# Designing an antibody Fv against ribosomal protein bS6

The target was bS6, a protein of the bacterial small ribosomal subunit.

Target sequence: MARKVAVKKAKIEEQELRDYELVVILNPDIAEDDLEATLGKINQFIGDKGGTIDSVEQWGKRKLAYPLKHFTEGSYVLVRFKLGAKLTGELEANLRISEAVLRHLLVKLSD

The site combined a helical stretch from Glu32 to Gln44, acidic at its start, with a strand running from Thr52 to Gln58.

Starting Fv: VH: QVQLKQSGPGLVQPSQSLSITCTVSGFSLTDQNIHWVRQSPGKGLEWLGVIEYDDDTSYNTPFTSRLSINKDNSKSQVFFKMNSLQSNDTAIYYCARARNRYLYFFHYWGQGTLVTVSA VL: DILLTQSPVILSVSPGERVSFSCRASQSVGAQLHWYQQRTNGSPRLLIKYANQLNSGIPSRFSGSGSGTDFTLSINSVESEDIADYYCQQGHSTPWTFGAGTKLELK

Here is the predicted structure of the unmutated complex.
């Protein structure tokens, strides 16, 4: 009896993809063009790696609870997305070397 | 100030080629991608292709055999050429640019070039 | 190719009324759904990016909502300069595609 075990591509991708929330705090003096470029790079990375951008929220400038790199304010962006768990390390590494990013916080939402 | 200015309207006979020049100002073609979109009565707005900041091109599948996009960075000009036009190619042709090369939505549009293919 | 279906084809409203435009995608595009306005003889003008973010310089009476496959553009109080065609566009996967548009006209 020959039985194929078919694993649907969509089901494999859902098992590999996890839900994340990313808060990015950007240099408050950043030009709008550079802010949009930073968001574009994040969204392009996620899309190129087979993920999905579920929402993008720009919260604007906010006071920081404590200074980051001598800034007392930051421009906040929230991105919700799906991505493979093994790819999040590369995403975070790209954010750490970005001159515009003061801090980021990546949270896995569903396990 | 970002501007995209397109060469003027054209009347094209069937089987002839279409050429449109998009002349840009306020930015460098080495930093940005230029997309082409047309608007026709039959199919509405239709993405045709892109020439990227680094000279790579991508074309929408139906047009790969007859569309060629080139540019001259020093002249700030993008050249759109499409061969073998037929009546259903009658449309307004636009060049367009996103705010930056990482985005897939378009902040700046040329004025459009009306191209009429005689029946 | 991702198909975007806009409805209705035509919206007829009186000045000051709230109006909503529908766009449905044939598969999920997440938040990569954008809205344009096109006035007669004009080029498309970006209104909304990422489903719900107002583009710089766009009046606050415009808003967007939705995620995945079902999206809405709204004008909370229509003005005469809003008479135009409205298009949705997805930026999730190539080829980038547009809806067929909804025409807004005054009664």
């Amino acid at each position: 009896m020959a039985r194929k075990v078919a694993v649907k591509k969509a089901k494999i991708e859902e098992q590999e993809l996890r839900d994340y929330e990313l808060v990015v705090i950007l240099n408050p003096d950043i030009a709008e063009d550079d802010l949009e470029a930073t968001l574009g790079k994040i969204n392009q990375f996620i899309g190129d790696k087979g993920g999905t951008i579920d929402s993008v929220e720009q919260w604007g400038k906010r006071k920081l609870a404590y200074p980051l790199k001598h800034f007392t304010e930051g421009s906040y962006v929230l991105v919700r997305f799906k991505l493979g768990a093994k790819l999040t390390g590369e995403l975070e590494a790209n954010l750490r070397i970005s001159e515009a990013v003061l801090r980021h916080l990546l949270v896995k939402l569903s396990d | 100030q970002v501007q995209l200015k397109q060469s003027g309207p054209g009347l094209v006979q069937p089987s002839q080629s279409l050429s449109i020049t998009c002349t840009v100002s306020g930015f460098s073609l080495t930093d940005q991608n230029i997309h082409w979109v047309r608007q026709s009565p039959g199919k509405g707005l239709e993405w045709l292709g892109v020439i990227e900041y680094d000279d790579d091109t991508s074309y929408n599948t139906p047009f790969t055999s007859r569309l060629s996009i080139n540019k001259d960075n020093s002249k700030s000009q993008v050249f759109f050429k499409m061969n073998s036009l037929q009546s259903n190619d009658t449309a307004i042709y636009y060049c367009a640019r996103a705010r930056n090369r990482y985005l897939y939505f378009f902040h700046y549009w040329g004025q459009g070039t009306l191209v009429t293919v005689s029946a | 190719d991702i198909l975007l279906t806009q409805s209705p084809v035509i919206l007829s409203v009186s000045p000051g009324e709230r109006v909503s435009f529908s766009c449905r995608a044939s598969q999920s595009v997440g938040a990569q759904l954008h809205w344009y306005q096109q006035r007669t003889n004009g080029s498309p003008r970006l209104l909304i990016k990422y489903a719900n973010q107002l583009n710089s310089g766009i009046p606050s009476r415009f808003s967007g909502s939705g995620s995945g496959t079902d999206f809405t553009l709204s004008i909370n109080s229509v003005e005469s300069e809003d008479i135009a065609d409205y298009y949705c566009q997805q930026g999730h996967s190539t080829p980038w595609t547009f809806g067929a548009g909804t025409k807004l006209e005054l009664k």

Binder residues carry the prefix H: (heavy chain) or L: (light chain), and unprefixed positions belong to the target. Numbering is sequential along each chain. Every structure and binding effect here was computed, not measured.

## 1. L:Gln32 to Leu and L:Lys49 to His

L:Gln32, in CDR-L1, grazed Ile53, while the framework residue L:Lys49 formed a salt bridge with Glu36. Predicted affinity fell sharply. The variant could not be placed reliably on the target, leaving each swap's share of the loss unclear.

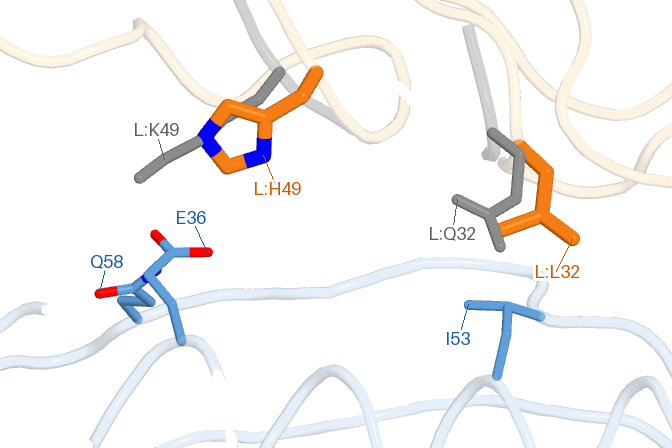
L:Gln32 to Leu and L:Lys49 to His near Glu36, Ile53 and Gln58, with old side chains in gray, new ones in orange and target residues in blue. These views use one predicted model apiece and draw its polar contacts as dashes; the text follows the consensus of the predictions, so the two can differ.

## 2. H:Leu103 to Thr and L:Lys49 to His

H:Leu103, in CDR-H3, brushed Glu36 and Gly40, and L:Lys49 paired with Glu36. The calculation favored this variant, and it became the working design.

L:His49 hydrogen-bonded to Glu36 and lay against it, while H:Thr103 only skimmed Gly40. The pose shifted: H:Arg99 traded its salt bridge with Glu36 for one with Glu32, and L:Tyr50 gained contact with Leu39. The helix may have fitted better this way, though neither swap can be credited alone.

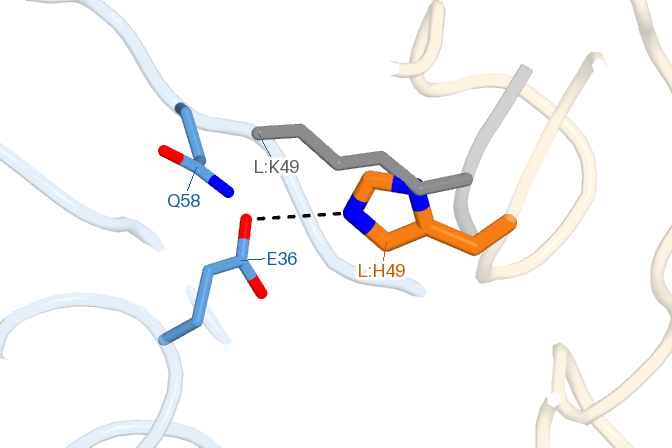
L:Lys49 to His beside Glu36 and Gln58.

## 3. H:Ser58 to Leu and L:His92 to Tyr

H:Ser58, in CDR-H2, had no lasting target contact, and L:His92, in CDR-L3, lightly touched Thr52. The pair was computed to be very unfavorable. No dependable binding mode emerged, and the old contacts were too slight to explain why.

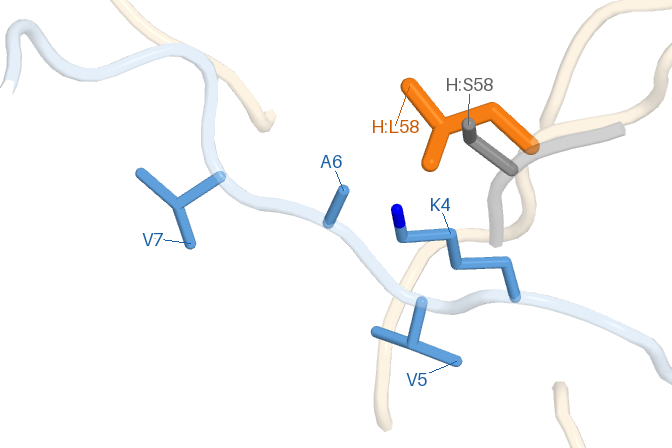
H:Ser58 to Leu with Lys4, Val5, Ala6 and Val7.

## 4. L:Gly30 to Tyr

L:Gly30, in CDR-L1, lay just within reach of Thr52, Ile53 and Asp54. The swap was strongly disfavored by the calculation, and the Fv's placement became uncertain. A large ring may have crowded the strand, disturbing the backbone hydrogen bond between neighboring L:Ala31 and Ile53.

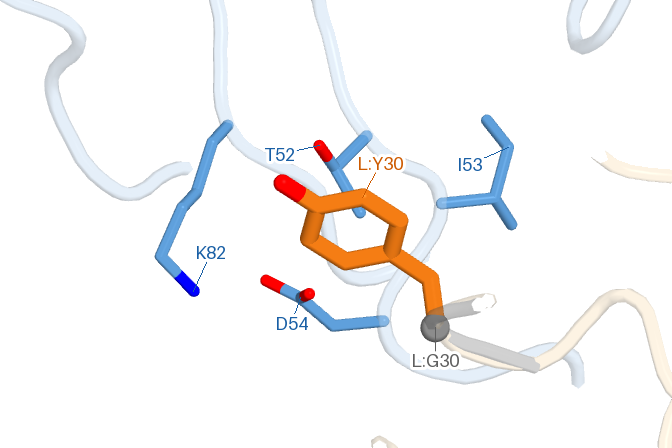
L:Gly30 to Tyr, laid onto the earlier design's pose, with Thr52, Ile53, Asp54 and Lys82.

## 5. H:Arg99 to Ala

H:Arg99, in CDR-H3, formed salt bridges with Glu32 and Asp33 and rested against Glu32 and Glu36. With alanine, predicted affinity dropped steeply and no convincing complex was found. A methyl group probably lacked both the reach and the charge to engage this acidic cluster.

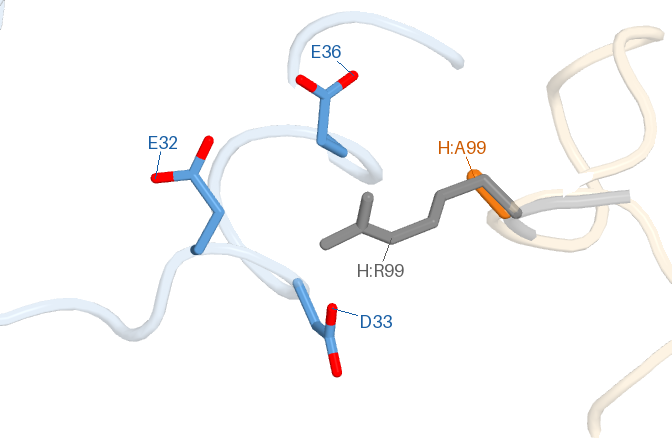
H:Arg99 to Ala facing Glu32, Asp33 and Glu36.

## 6. H:Ser58 to Tyr and L:Ser56 to Asn

H:Ser58 made no consistent contact, and L:Ser56, in CDR-L2, grazed Glu32. The calculation heavily disfavored the combination and left its pose unresolved. Both variants that enlarged H:Ser58 fared badly, but each carried a second swap, so the cause remained open.

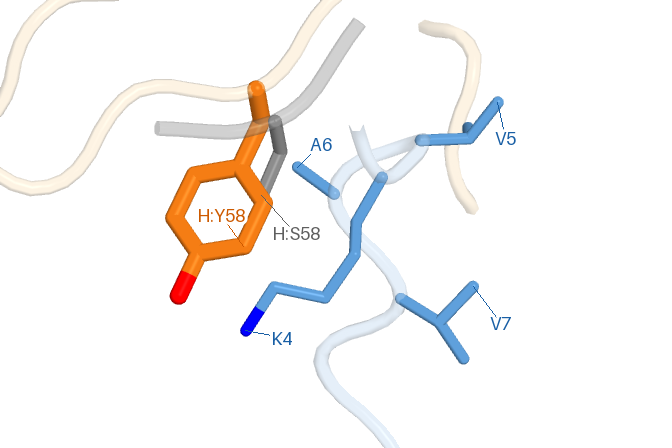
H:Ser58 to Tyr with Lys4, Val5, Ala6 and Val7.

## 7. H:Thr103 to His and L:Tyr50 to Thr

H:Thr103 skimmed Gly40. L:Tyr50, in CDR-L2, bridged helix and strand, lying against Leu39 and Val56 and hydrogen-bonding to Asn43. Predicted affinity fell a long way, and the model offered no trustworthy pose. Threonine was probably too short to span that gap, although the histidine may also have contributed.

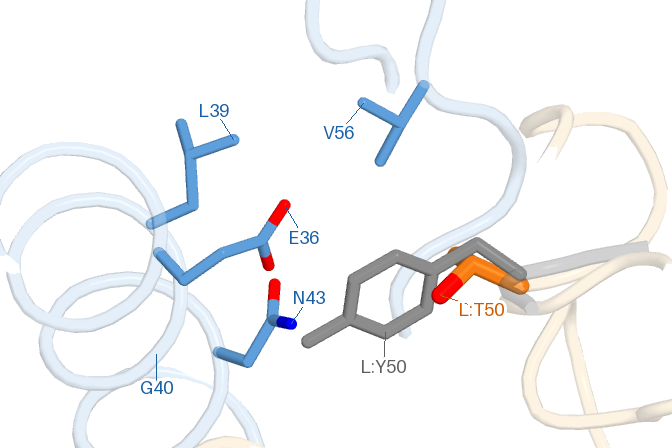
L:Tyr50 to Thr among Glu36, Leu39, Gly40, Asn43 and Val56.

## 8. H:Glu52 to Met

H:Glu52, in CDR-H2, made a glancing contact with Lys4 near the target's N-terminus. This swap was computed to be highly unfavorable.

Methionine brushed Arg3 instead. Elsewhere, close packing was lost between L:His49 and Glu36, L:Tyr50 and Leu39, and L:Gln53 and Gln58. The acid may have complemented the basic N-terminus, but so faint a contact does not readily explain the distant losses.

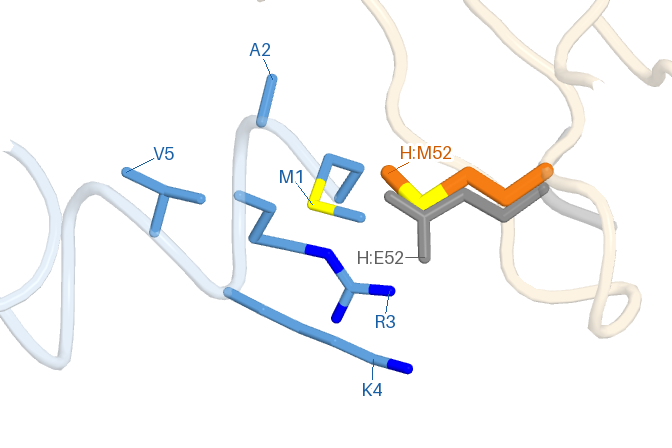
H:Glu52 to Met near Met1, Ala2, Arg3, Lys4 and Val5.

## 9. H:Tyr102 to Gln and L:Gln53 to His

H:Tyr102, in CDR-H3, covered Ala37, Gly40 and Lys41. L:Gln53, in CDR-L2, lay along Val56 and Gln58, hydrogen-bonding to the backbone of Val56 and to Gln58. The variant was strongly disfavored by the calculation and had no well-defined placement. Losing either the flat ring on the helix or the amide on the strand could have been responsible.

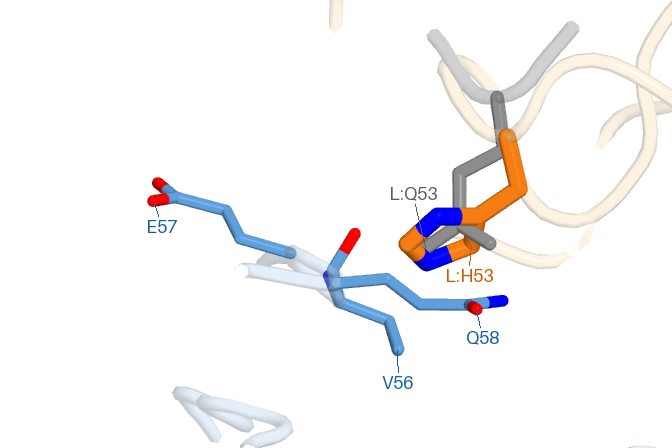
L:Gln53 to His beside Val56, Glu57 and Gln58.

## 10. H:Tyr53 to Phe and L:Tyr50 to Phe

H:Tyr53, in CDR-H2, had no stable contact, whereas L:Tyr50 engaged Leu39, Asn43 and Val56. Removing both hydroxyls brought a large fall in predicted affinity.

H:Phe53 still made no steady contact. L:Phe50 rested against Asn43 and Val56 but lost the hydrogen bond and the Leu39 packing, making it the likelier cause.

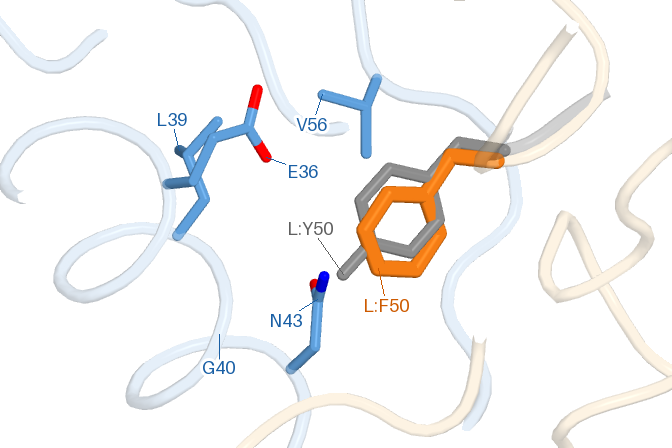
L:Tyr50 to Phe among Glu36, Leu39, Gly40, Asn43 and Val56.

## 11. H:Arg99 to Gly

H:Arg99 paired with Glu32 and Asp33 and lay against Glu36. Glycine was computed to be very unfavorable, with no reliable docking arrangement. As with alanine, the missing salt bridges were the likely reason, and added loop flexibility may have compounded the loss.

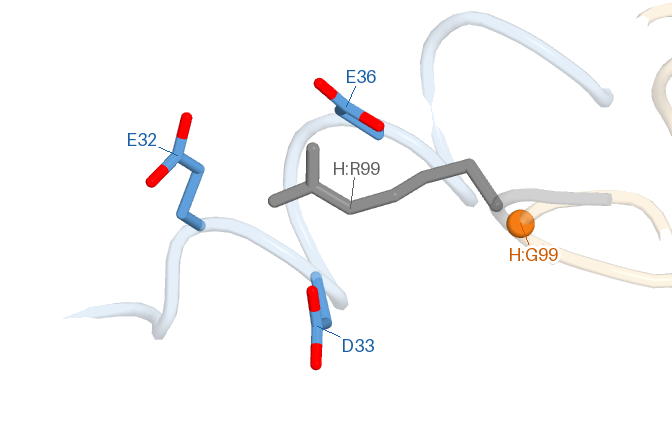
H:Arg99 to Gly facing Glu32, Asp33 and Glu36.

## 12. L:Gln32 to Met

L:Gln32 had only marginal contact with Ile53. Predicted affinity rose, and this variant became the working design.

The pose shifted, and methionine settled against Ile53. Its flexible, nonpolar side chain presumably suited isoleucine better than an amide did. Leucine is also nonpolar, but its branched shape may have fitted poorly in variant 1, where it was accompanied by another swap.

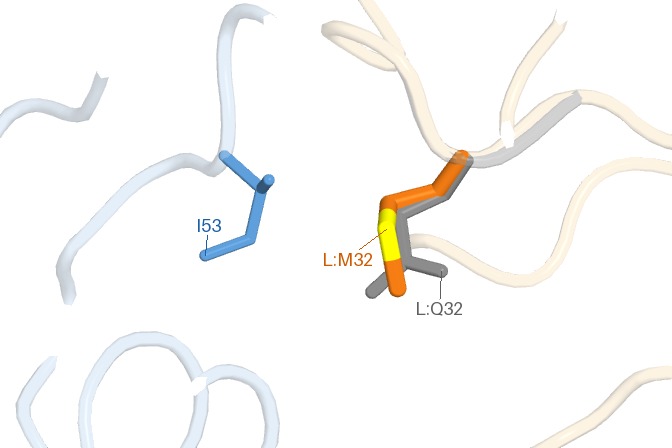
L:Gln32 to Met beside Ile53.

## 13. L:Val29 to Ile and L:Tyr50 to Arg

L:Val29, in CDR-L1, brushed Ile53, and L:Tyr50 touched Leu39 and Val56 while hydrogen-bonding to Asn43. The calculation disfavored the pair by a wide margin.

L:Ile29 grazed Thr52 and Ile53, and L:Ala31 lost its packing against Ser55. L:Arg50 kept Val56 and formed a salt bridge with Glu36, but gave up Leu39 and Asn43. The new charge pair apparently did not make up for these losses.

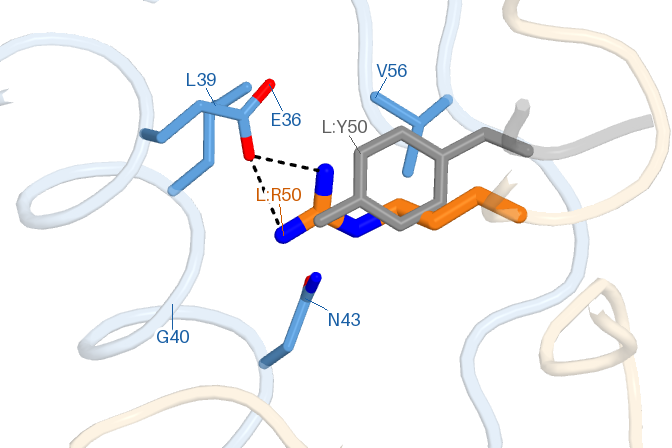
L:Tyr50 to Arg among Glu36, Leu39, Gly40, Asn43 and Val56.

## 14. H:Arg99 to Asp and L:Ser56 to His

H:Arg99 held its salt bridges with Glu32 and Asp33, and L:Ser56 lightly touched Glu32. Predicted affinity plunged, and the binding mode became uncertain. An aspartate would be expected to repel the acidic cluster, though the histidine's effect could not be separated out.

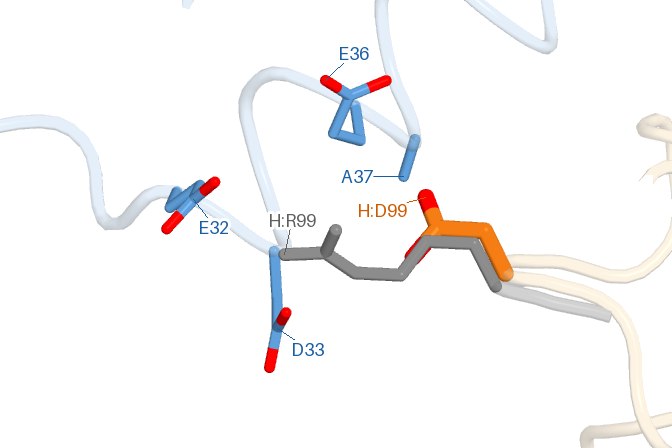
H:Arg99 to Asp, laid onto the earlier design's pose, with Glu32, Asp33, Glu36 and Ala37.

## 15. L:Gly30 to Leu

L:Gly30 skirted Thr52, Ile53 and Asp54. Leucine was computed to be highly unfavorable and yielded no credible pose. Together with the tyrosine result, this suggested either little room beside the strand or a loop shape that depended on glycine.

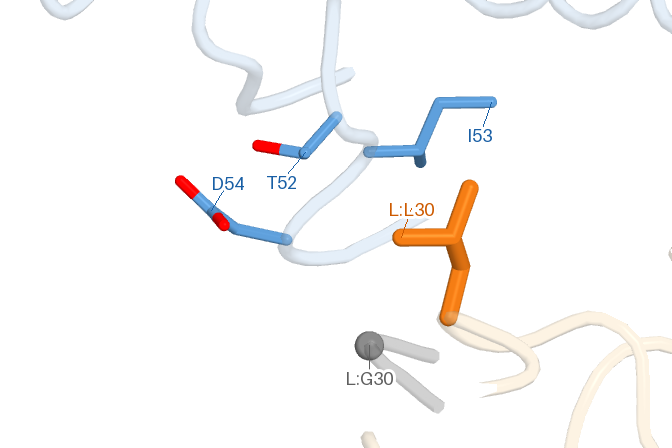
L:Gly30 to Leu beside Thr52, Ile53 and Asp54.

## 16. L:Tyr50 to Asn

L:Tyr50 linked Leu39 and Asn43 on the helix with Val56 on the strand. Predicted affinity fell sharply with this single swap. Asparagine retained only a faint contact with Asn43, so a polar group without the ring's length and surface appeared insufficient.

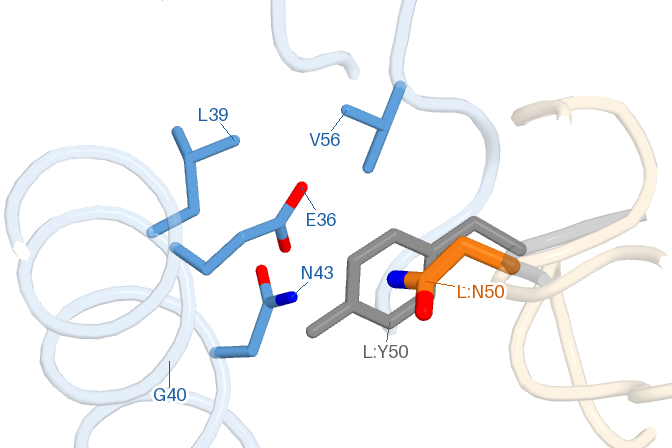
L:Tyr50 to Asn among Glu36, Leu39, Gly40, Asn43 and Val56.

## 17. L:Gly30 to Tyr and L:Tyr50 to Phe

L:Gly30 bordered Thr52, Ile53 and Asp54, while L:Tyr50 contacted Leu39, Asn43 and Val56. The calculation strongly disfavored the variant and could not settle its position. Tyrosine in place of L:Gly30 had already done this alone, so the phenylalanine's contribution was unclear.

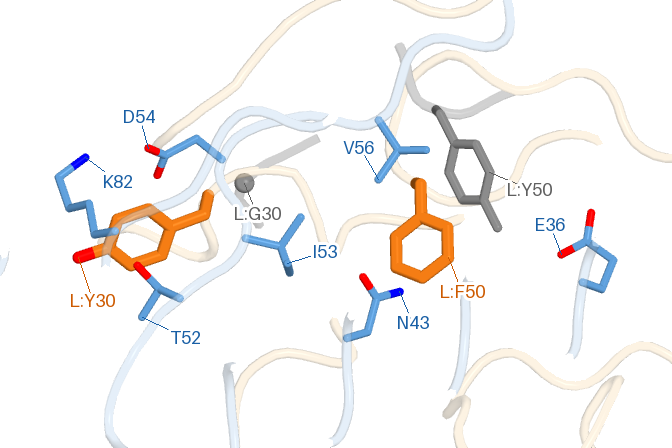
L:Gly30 to Tyr and L:Tyr50 to Phe with Glu36, Asn43, Thr52, Ile53, Asp54, Val56 and Lys82.

## The resulting design

Variant 12 was the best overall, carrying H:Leu103 to Thr, L:Lys49 to His and L:Gln32 to Met. Its predicted binding was far better than that of the starting Fv, with moderate confidence in the modelled interface.

Final Fv: VH: QVQLKQSGPGLVQPSQSLSITCTVSGFSLTDQNIHWVRQSPGKGLEWLGVIEYDDDTSYNTPFTSRLSINKDNSKSQVFFKMNSLQSNDTAIYYCARARNRYTYFFHYWGQGTLVTVSA VL: DILLTQSPVILSVSPGERVSFSCRASQSVGAMLHWYQQRTNGSPRLLIHYANQLNSGIPSRFSGSGSGTDFTLSINSVESEDIADYYCQQGHSTPWTFGAGTKLELK

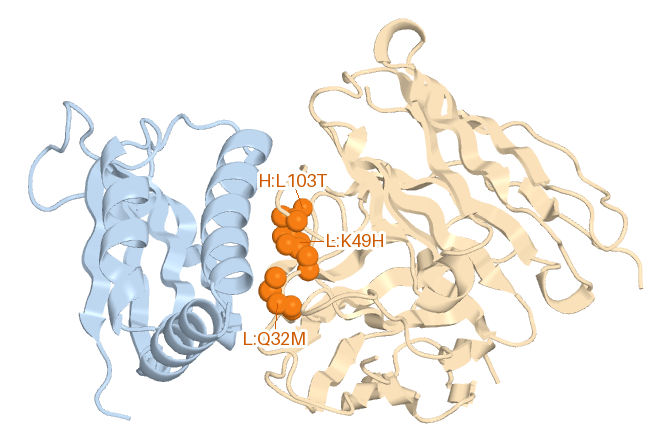
The whole final complex, with the target in pale blue, the binder in pale orange and side chains that differ from the start as orange spheres.

## What bS6 wants from a binder

On the helix, the predictions favored a long, positive side chain, H:Arg99, against Glu32 and Asp33. They also favored L:His49 at Glu36, introduced together with the small H:Thr103. H:Tyr102 supplied a flat surface over Ala37, Gly40, Lys41 and Gln44. H:Asn100 and H:Tyr104, never varied, hydrogen-bonded to the Glu36 backbone and to Gln44, respectively.

Between helix and strand, the predictions favored L:Tyr50, with its ring against Leu39 and Val56 and its hydroxyl available to Asn43. On the strand, they favored glycine at L:30 and flexible, nonpolar L:Met32 against Ile53. L:Ala31, L:Ser67 and L:Gln53 hydrogen-bonded to the backbones of Ile53, Asp54 and Val56, respectively.

The calculations argued against removing or reversing the charge of H:Arg99, replacing L:Tyr50 and adding bulk at L:Gly30. Sparse contact did not make a position safe to change, as H:Glu52 to Met showed.